# Reading a Designed Interface on Peptidase M15, One Replacement at a Time

The target is Peptidase M15, from Selenomonadaceae.

Target sequence: MGSRYFSDYELECHGDGCCNGGVDKINPILLQKLDQLREMVGGALELSCAYRCPVHNEEVGGVPNSQHVLGNGADVQTPNYRWCSTPEELAWYCEKVGFDAIGIYDWGCHVDVRDNGESPNYYRW

Starting binder, the first running best: QYKGFKSDEAFFSFKLKKVEDAKKDGNTEEAKERFENLINLLKMFATEDLYKKFYKKALKIIQ

Predicted structure:
Amino acid sequence: MGSRYFSDYELECHGDGCCNGGVDKINPILLQKLDQLREMVGGALELSCAYRCPVHNEEVGGVPNSQHVLGNGADVQTPNYRWCSTPEELAWYCEKVGFDAIGIYDWGCHVDVRDNGESPNYYRW
Amino acid sequence: QYKGFKSDEAFFSFKLKKVEDAKKDGNTEEAKERFENLINLLKMFATEDLYKKFYKKALKIIQ
């Protein structure tokens, strides 16, 4: 039950020697929704982060119960397509997919399935 | 404060402005591509009323 578009390398913890990658800890609902997002946007998307083990999460200043540690979250970079080139546009696609949480930043969007996909668009910042 | 679009209508208005801007700049190929993108989004996501509204406006700009 993997991702069609995002490799294990892209999804795994990016820490150095802190864990064995952790892709098996990722919520399959997150992966399903990331694939839906990629299909809806219609072009490749880049993740700056998906799973973070607790060690790496602390190193990067993440909160202790980060959705990335729980395997529910991913940070999607804003692509540079004519139809999607701003974080707000990316967020609109994320809303159509229906992640439980969507956070908009200057680099892109954090998305997560903190309610296992049952609360689409409820948490937004 | 959430910075996303407040409605589908707001999103389509933003896209329409991008078609208009390309047209005003003389970027005919870019305007055509933005027009086609907007039409595809309208087909996928718009209510019938929003489709008619924005299709008419977009066509007027590109012609």

Every structure and every outcome below comes from a structure prediction model; no assay has measured any of it.

## Mutant 1: T28I

Q: The binder's Thr28 sits on helix 2 and has no lasting contact with the target. What happens when a greasier, branched Ile takes its place?

A: Essentially nothing: the mutant scores level with the running best, which stays as it is. Ile28 finds no lasting target contact either. A side chain that doesn't reach the target probably has little direct say in binding.

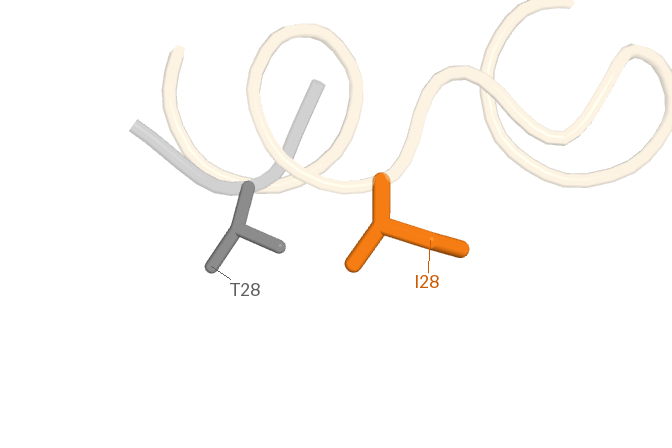
Close-up of T28I, old side chain gray and new one orange; target residues would be blue, but none is close enough to be drawn. The close-ups each come from a single predicted structure, whose polar contacts are dashed; a bond that most other predictions lack is treated as absent in the text.

## Mutant 2: F11Y

Q: Phe11, on the binder's helix 1, lies against the target's Glu89 and Trp92. Tyr keeps the aromatic ring and adds a hydroxyl. Does the interface accept it?

A: The replacement is computed to be unfavorable, so Phe11 stays. Tyr11 still rests on Trp92 but loses Glu89. The added polar group may suit this spot less well than a plain ring.

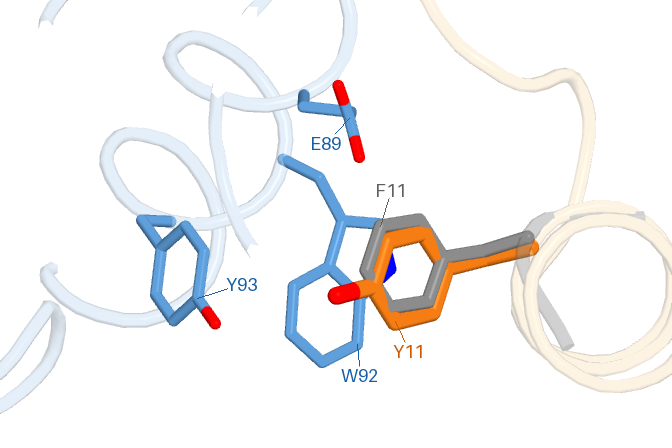
Close-up of F11Y with the target's Glu89, Trp92 and Tyr93.

## Mutant 3: G4A

Q: Gly4 lies in the binder's first loop and only grazes the target's Ile104. Ala adds a single methyl group. Can so small a replacement matter?

A: By the model it matters a great deal: predicted binding is far weaker, and Gly4 is kept. Yet Ala4 grazes Glu88, Glu95 and Ile104, and the binder's Tyr2 even gains contact with Ile102. The contacts don't explain the drop.

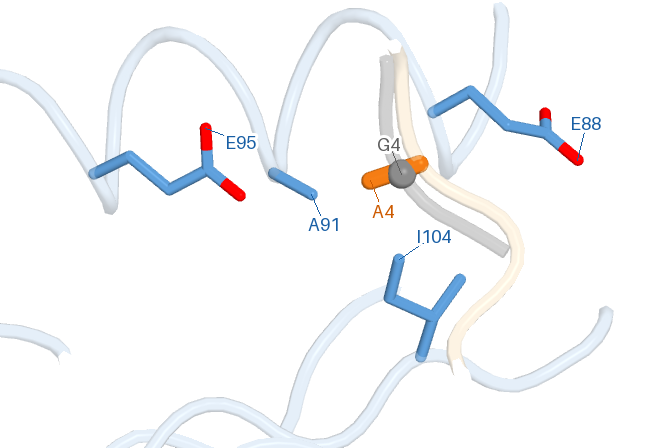
Close-up of G4A with the target's Glu88, Ala91, Glu95 and Ile104.

## Mutant 4: Y2R/G4F

Q: Two loop positions now change together. Tyr2 hydrogen-bonds to the target's Glu95 and lies against Glu95, Ile104, Arg124 and Trp125; Gly4 only brushes Ile104. What do a positive charge at 2 and an aromatic ring at 4 do?

A: This mutant scores above the running best and replaces it, so Arg2 and Phe4 carry forward. Arg2 forms salt bridges with the target's Glu88 and Asp106 and also touches Pro87, Ile104 and Tyr105. Phe4 covers Ala91, Glu95, Ile102, Ile104, Arg124 and Trp125, much of Tyr2's old ground. Opposite charges and added aromatic surface probably help, but the pair can't be split here.

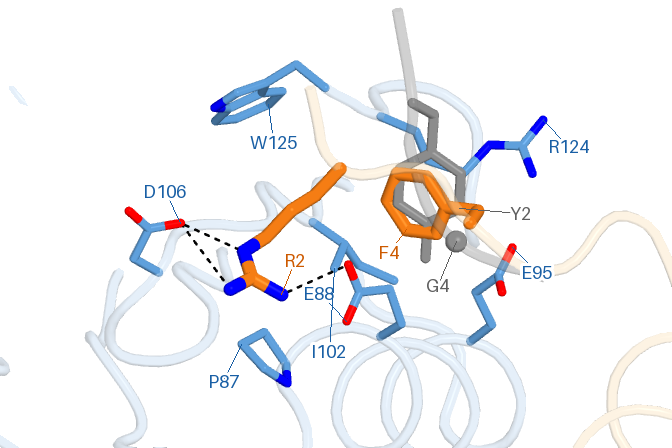
Close-up of Y2R/G4F, the old binder laid onto the new pose, with the target's Pro87, Glu88, Glu95, Ile102, Asp106, Arg124 and Trp125.

## Mutant 5: F5L

Q: In the running best, the loop residue Phe5 rests against the target's Glu88, Glu89 and Trp92. Leu is also hydrophobic, but smaller and without a ring. Is that enough?

A: No, by the model: the mutant is far less likely to bind, and Phe5 remains. Leu5 makes only slight contact with Glu88 and Glu95, and Trp92 is left without it. The likely reason is the loss of size and aromatic surface.

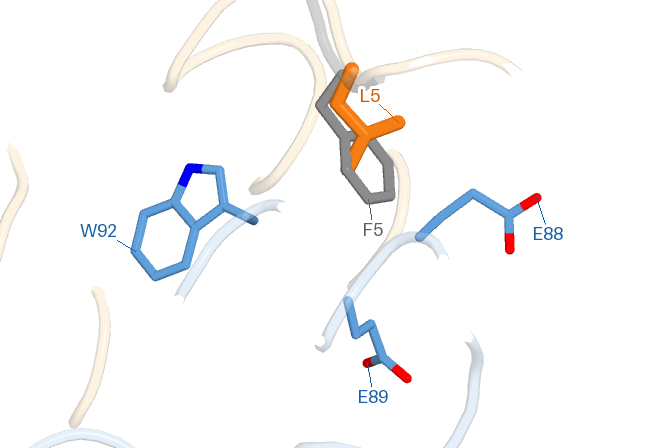
Close-up of F5L with the target's Glu88, Glu89 and Trp92.

## Mutant 6: F5N/F14Y

Q: Phe5 touches Glu88, Glu89 and Trp92 of the target, while Phe14, on the binder's helix 1, lies on Glu89. What follows from a small polar Asn at 5 and a hydroxyl added at 14?

A: Predicted binding is far weaker, and both Phe residues stay. The model can't place this mutant on the target reliably, so there are no new contacts to read. Swapping a large hydrophobic ring for polar Asn is a plausible cause, but the two replacements aren't separated.

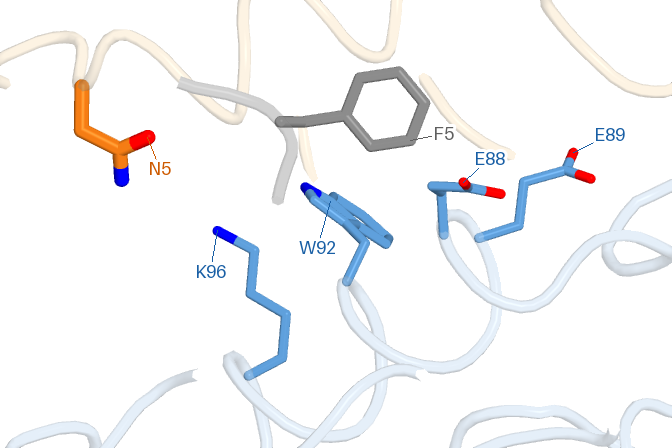
Close-up of F5N, the variant laid onto the earlier design's pose, with the target's Glu88, Glu89, Trp92 and Lys96.

## Mutant 7: F11Q

Q: Back to Phe11, which contacts the target's Glu89 and Trp92. Gln is polar, flexible and has no ring. How does it fare?

A: It scores far below the running best, and Phe11 stays. Gln11 keeps Trp92 but not Glu89. A polar chain probably makes a poorer partner for Trp92's broad hydrophobic face.

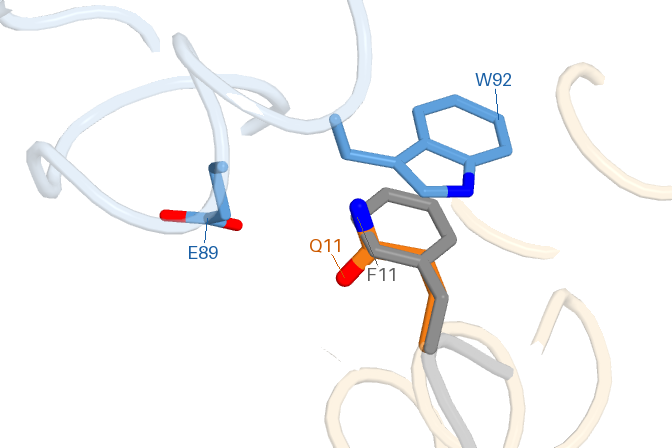
Close-up of F11Q with the target's Glu89 and Trp92.

## Mutant 8: F4Y/F11M

Q: Phe4 spans the target's Ala91, Glu95, Ile102, Ile104, Arg124 and Trp125; Phe11 touches Glu89 and Trp92. Could Tyr at 4 and Met at 11 do the same work?

A: The combination is computed to be unfavorable, and neither replacement is kept. Tyr4 holds most of Phe4's contacts, and its side chain hydrogen-bonds to the backbone of Ile102 and Trp125. Met11 still reaches Glu89 and Trp92. The contacts look as rich as before, so they don't account for the result.

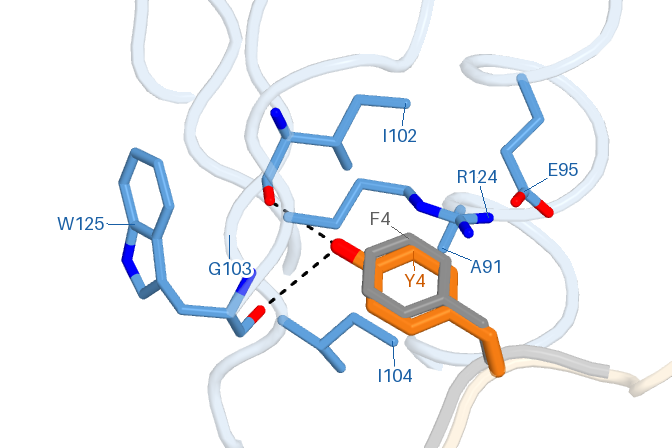
Close-up of F4Y with the target's Ala91, Glu95, Ile102, Gly103, Ile104, Arg124 and Trp125.

## Mutant 9: F4A/E30K

Q: Phe4 has the same broad contacts as before, and Glu30, on the binder's helix 2, forms a salt bridge with the target's Arg82. What if the ring shrinks to a methyl and the negative charge turns positive?

A: Predicted binding is far weaker, and the running best stands. Ala4 only skims Glu95, Ile104 and Arg124, Lys30 has slight contact with Arg82, and the binder's Phe5 loses Trp92. Lys beside Arg82 sets like charges near each other, a probable penalty, though the share of each replacement is unknown.

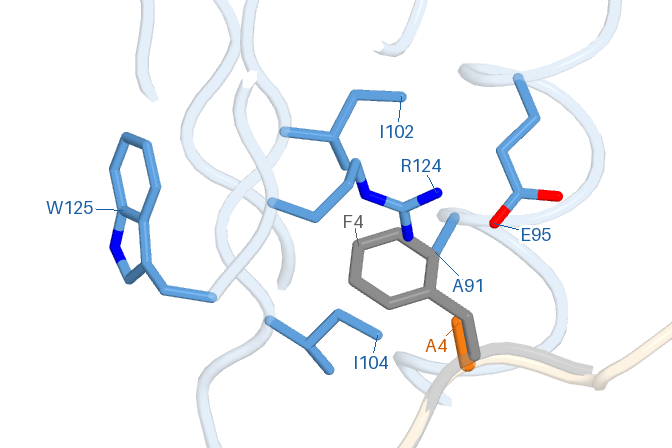
Close-up of F4A with the target's Ala91, Glu95, Ile102, Ile104, Arg124 and Trp125.

## Mutant 10: V19I

Q: Val19, on the binder's helix 1, has no lasting contact with the target. Ile is one carbon larger. Does anything change?

A: The mutant is more likely to bind, by the model, and Ile19 joins the running best. Ile19 itself still has no lasting target contact. Elsewhere, the binder's Glu30 now lies against Arg82, and Arg34's side chain hydrogen-bonds to Arg82's backbone, despite the like charges nearby. Any effect of Ile19 is presumably indirect; the contacts don't show how it arises.

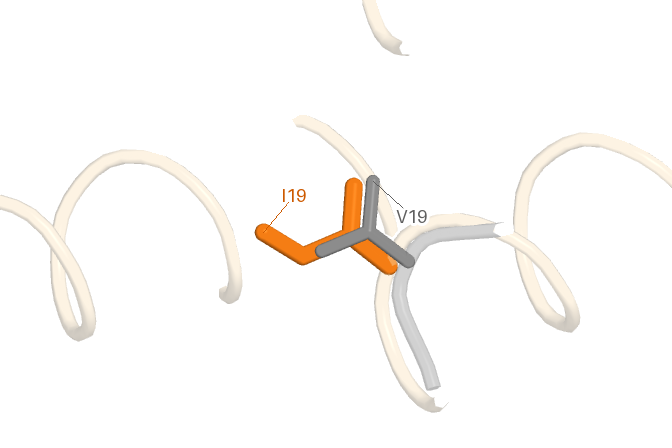
Close-up of V19I; no target residue is close enough to be drawn.

## Mutant 11: K3P

Q: Lys3, in the binder's first loop, has only slight contact with the target's Glu88 and Ile104. What does Pro do there?

A: It scores below the running best, so Lys3 stays. Pro3 has the same slight contacts, which therefore don't explain the loss. Pro's restricted backbone may suit this loop poorly.

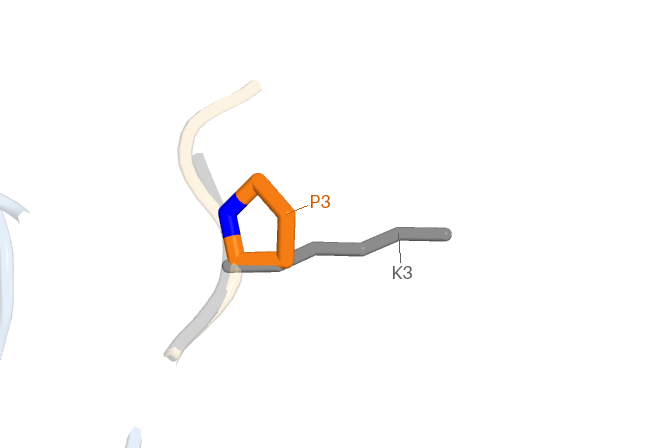
Close-up of K3P; no target residue is close enough to be drawn.

## Mutant 12: F5M/D8N

Q: Phe5 touches Glu88, Glu89 and Trp92. Asp8, on the binder's helix 1, hydrogen-bonds to Trp92 and forms a salt bridge with the target's Lys96. Can Met and Asn stand in?

A: The pair is computed to be far less favorable, and both original residues stay. Met5 keeps only Trp92. Asn8 hydrogen-bonds to Trp92 and Lys96 but, being neutral, can't form the salt bridge. Lost aromatic surface and lost charge are both candidates.

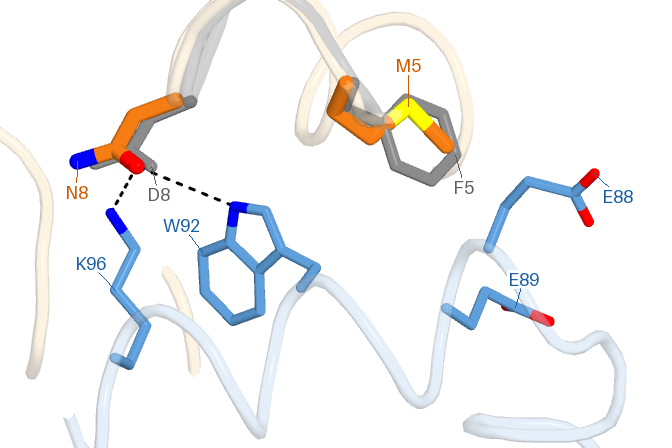
Close-up of F5M/D8N with the target's Glu88, Glu89, Trp92 and Lys96.

## Mutant 13: E33W

Q: Glu33, on the binder's helix 2, forms a salt bridge with the target's Arg82. Trp gives up that charge for a large aromatic surface. Is the trade worthwhile?

A: The model says yes: predicted binding is stronger, and Trp33 joins the running best. Trp33 lies across Arg82 and Trp83, while the binder's Glu30 and Arg34 lose their packing against Arg82. The broad ring probably repays the lost charge.

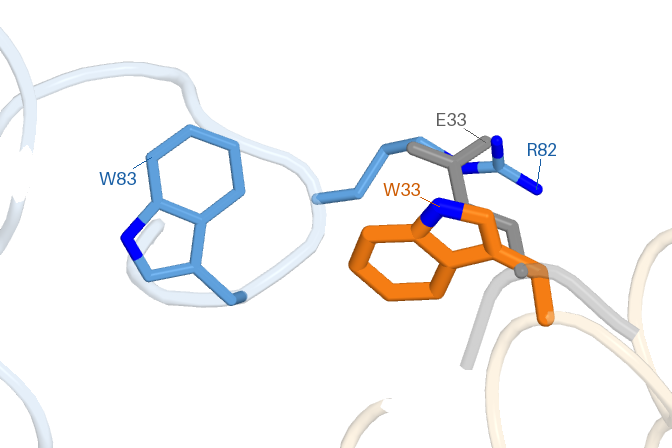
Close-up of E33W with the target's Arg82 and Trp83.

## Mutant 14: F14K/W33Q

Q: Phe14 lies on the target's Glu89, and Trp33 covers Arg82 and Trp83. What if Lys offers Glu89 a charge and Gln offers Arg82 a polar group?

A: The mutant is less likely to bind, by the model, and neither replacement is kept. Lys14 does form a salt bridge with Glu89, and Gln33 hydrogen-bonds to Arg82, but Trp83 loses its aromatic partner. That lost surface may outweigh the polar gains, though the two effects aren't separated.

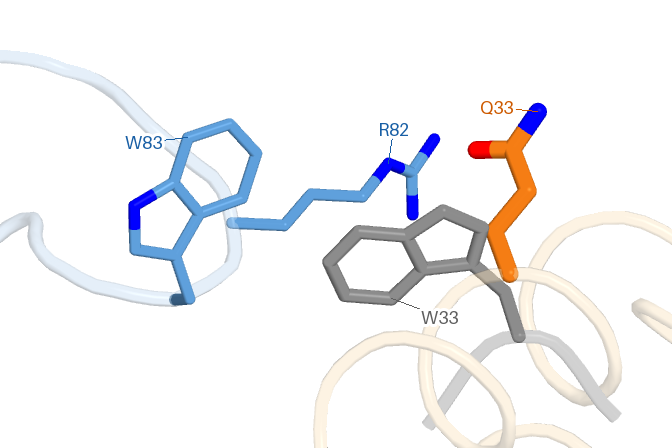
Close-up of W33Q with the target's Arg82 and Trp83.

## Mutant 15: F11L

Q: Phe11 contacts Glu89 and Trp92. Leu stays hydrophobic but drops the ring. Does hydrophobic character alone suffice?

A: Not in this prediction: the mutant scores below the running best, and Phe11 stays. Leu11 holds Trp92 and loses Glu89. Its smaller, non-aromatic side chain probably covers less of the target.

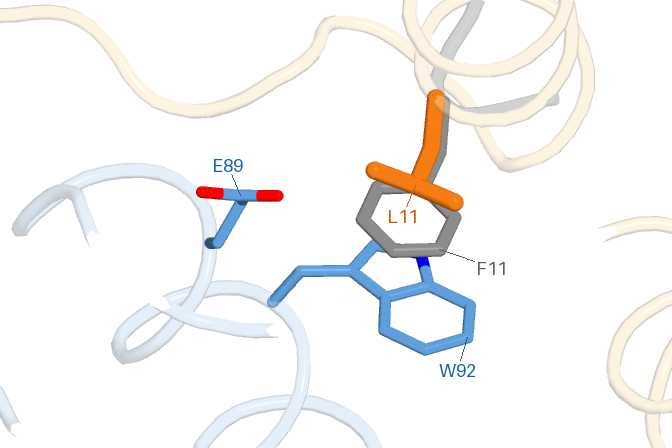
Close-up of F11L with the target's Glu89 and Trp92.

## Mutant 16: E29Q

Q: Glu29, on the binder's helix 2, forms a salt bridge with the target's Arg82. Gln has nearly the same shape but no charge. Which matters more?

A: Charge, it seems: predicted binding is far weaker, and Glu29 stays. Gln29 has no lasting target contact, and Trp33 loses Trp83. New contacts from the binder's Glu30, Asn37 and Leu41 don't make up for it. The missing salt bridge is the likeliest cause.

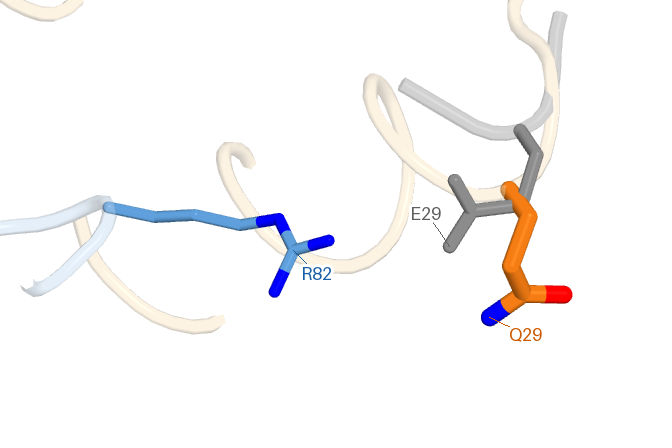
Close-up of E29Q with the target's Arg82.

## Mutant 17: F4G

Q: Phe4 covers six target residues, from Ala91 to Trp125. Gly removes the whole side chain. How much is lost?

A: Almost nothing, by the model: the mutant scores about level with the running best, which keeps Phe4. Gly4 only grazes Glu88 and Ile104, and Phe5 loses Trp92. So many lost contacts would suggest a drop, and the contacts don't explain its absence.

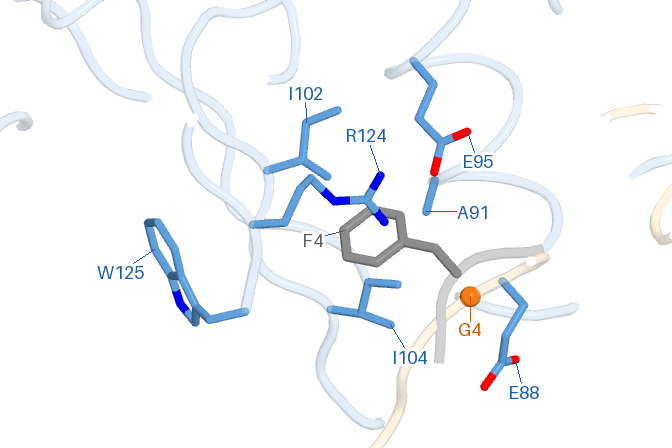
Close-up of F4G with the target's Glu88, Ala91, Glu95, Ile102, Ile104, Arg124 and Trp125.

## The final design

The overall best carries Y2R/G4F/V19I/E33W, and its predicted binding is far stronger than the starting design's.

Final binder: QRKFFKSDEAFFSFKLKKIEDAKKDGNTEEAKWRFENLINLLKMFATEDLYKKFYKKALKIIQ

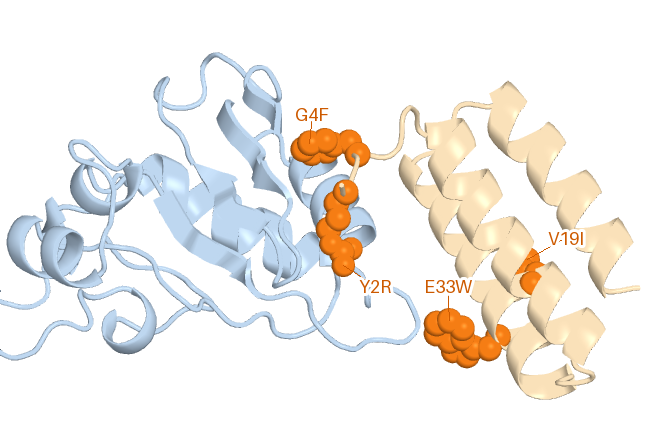
The whole final complex, target pale blue and binder pale orange, with the side chains that differ from the start as orange spheres.

## What this target wants from a binder

Q: Which positions carry the predicted interface?

A: Around the target's Trp92 and Glu89, the predictions favor Phe at 5 and 11. Leu is unfavorable at either position, as are Tyr and Gln at 11. Asn and Met at 5 also fail, but only alongside other replacements. Phe14 and Asp8 were likewise changed only in company, so keeping them is the cautious choice.

Q: What does Arg82 want?

A: An acid at 29 and a broad aromatic at 33. Losing the charge is costly at 29, yet trading it for Trp at 33 is favorable. Lys at 30 is best avoided, though it was tested only together with F4A.

Q: And the first loop?

A: Arg2 suits the acidic Glu88 and Asp106, but it arrived with Phe4, so its own share is unproven. Phe4 makes many contacts, yet Gly does about as well in the later design, while Ala was far worse in the starting one. Contact count is a poor guide here. Pro at 3 is unfavorable.

Q: What about positions that don't touch the target?

A: They can be neutral, like 28, or helpful, like 19, where Ile is predicted to beat Val for reasons the contacts don't reveal.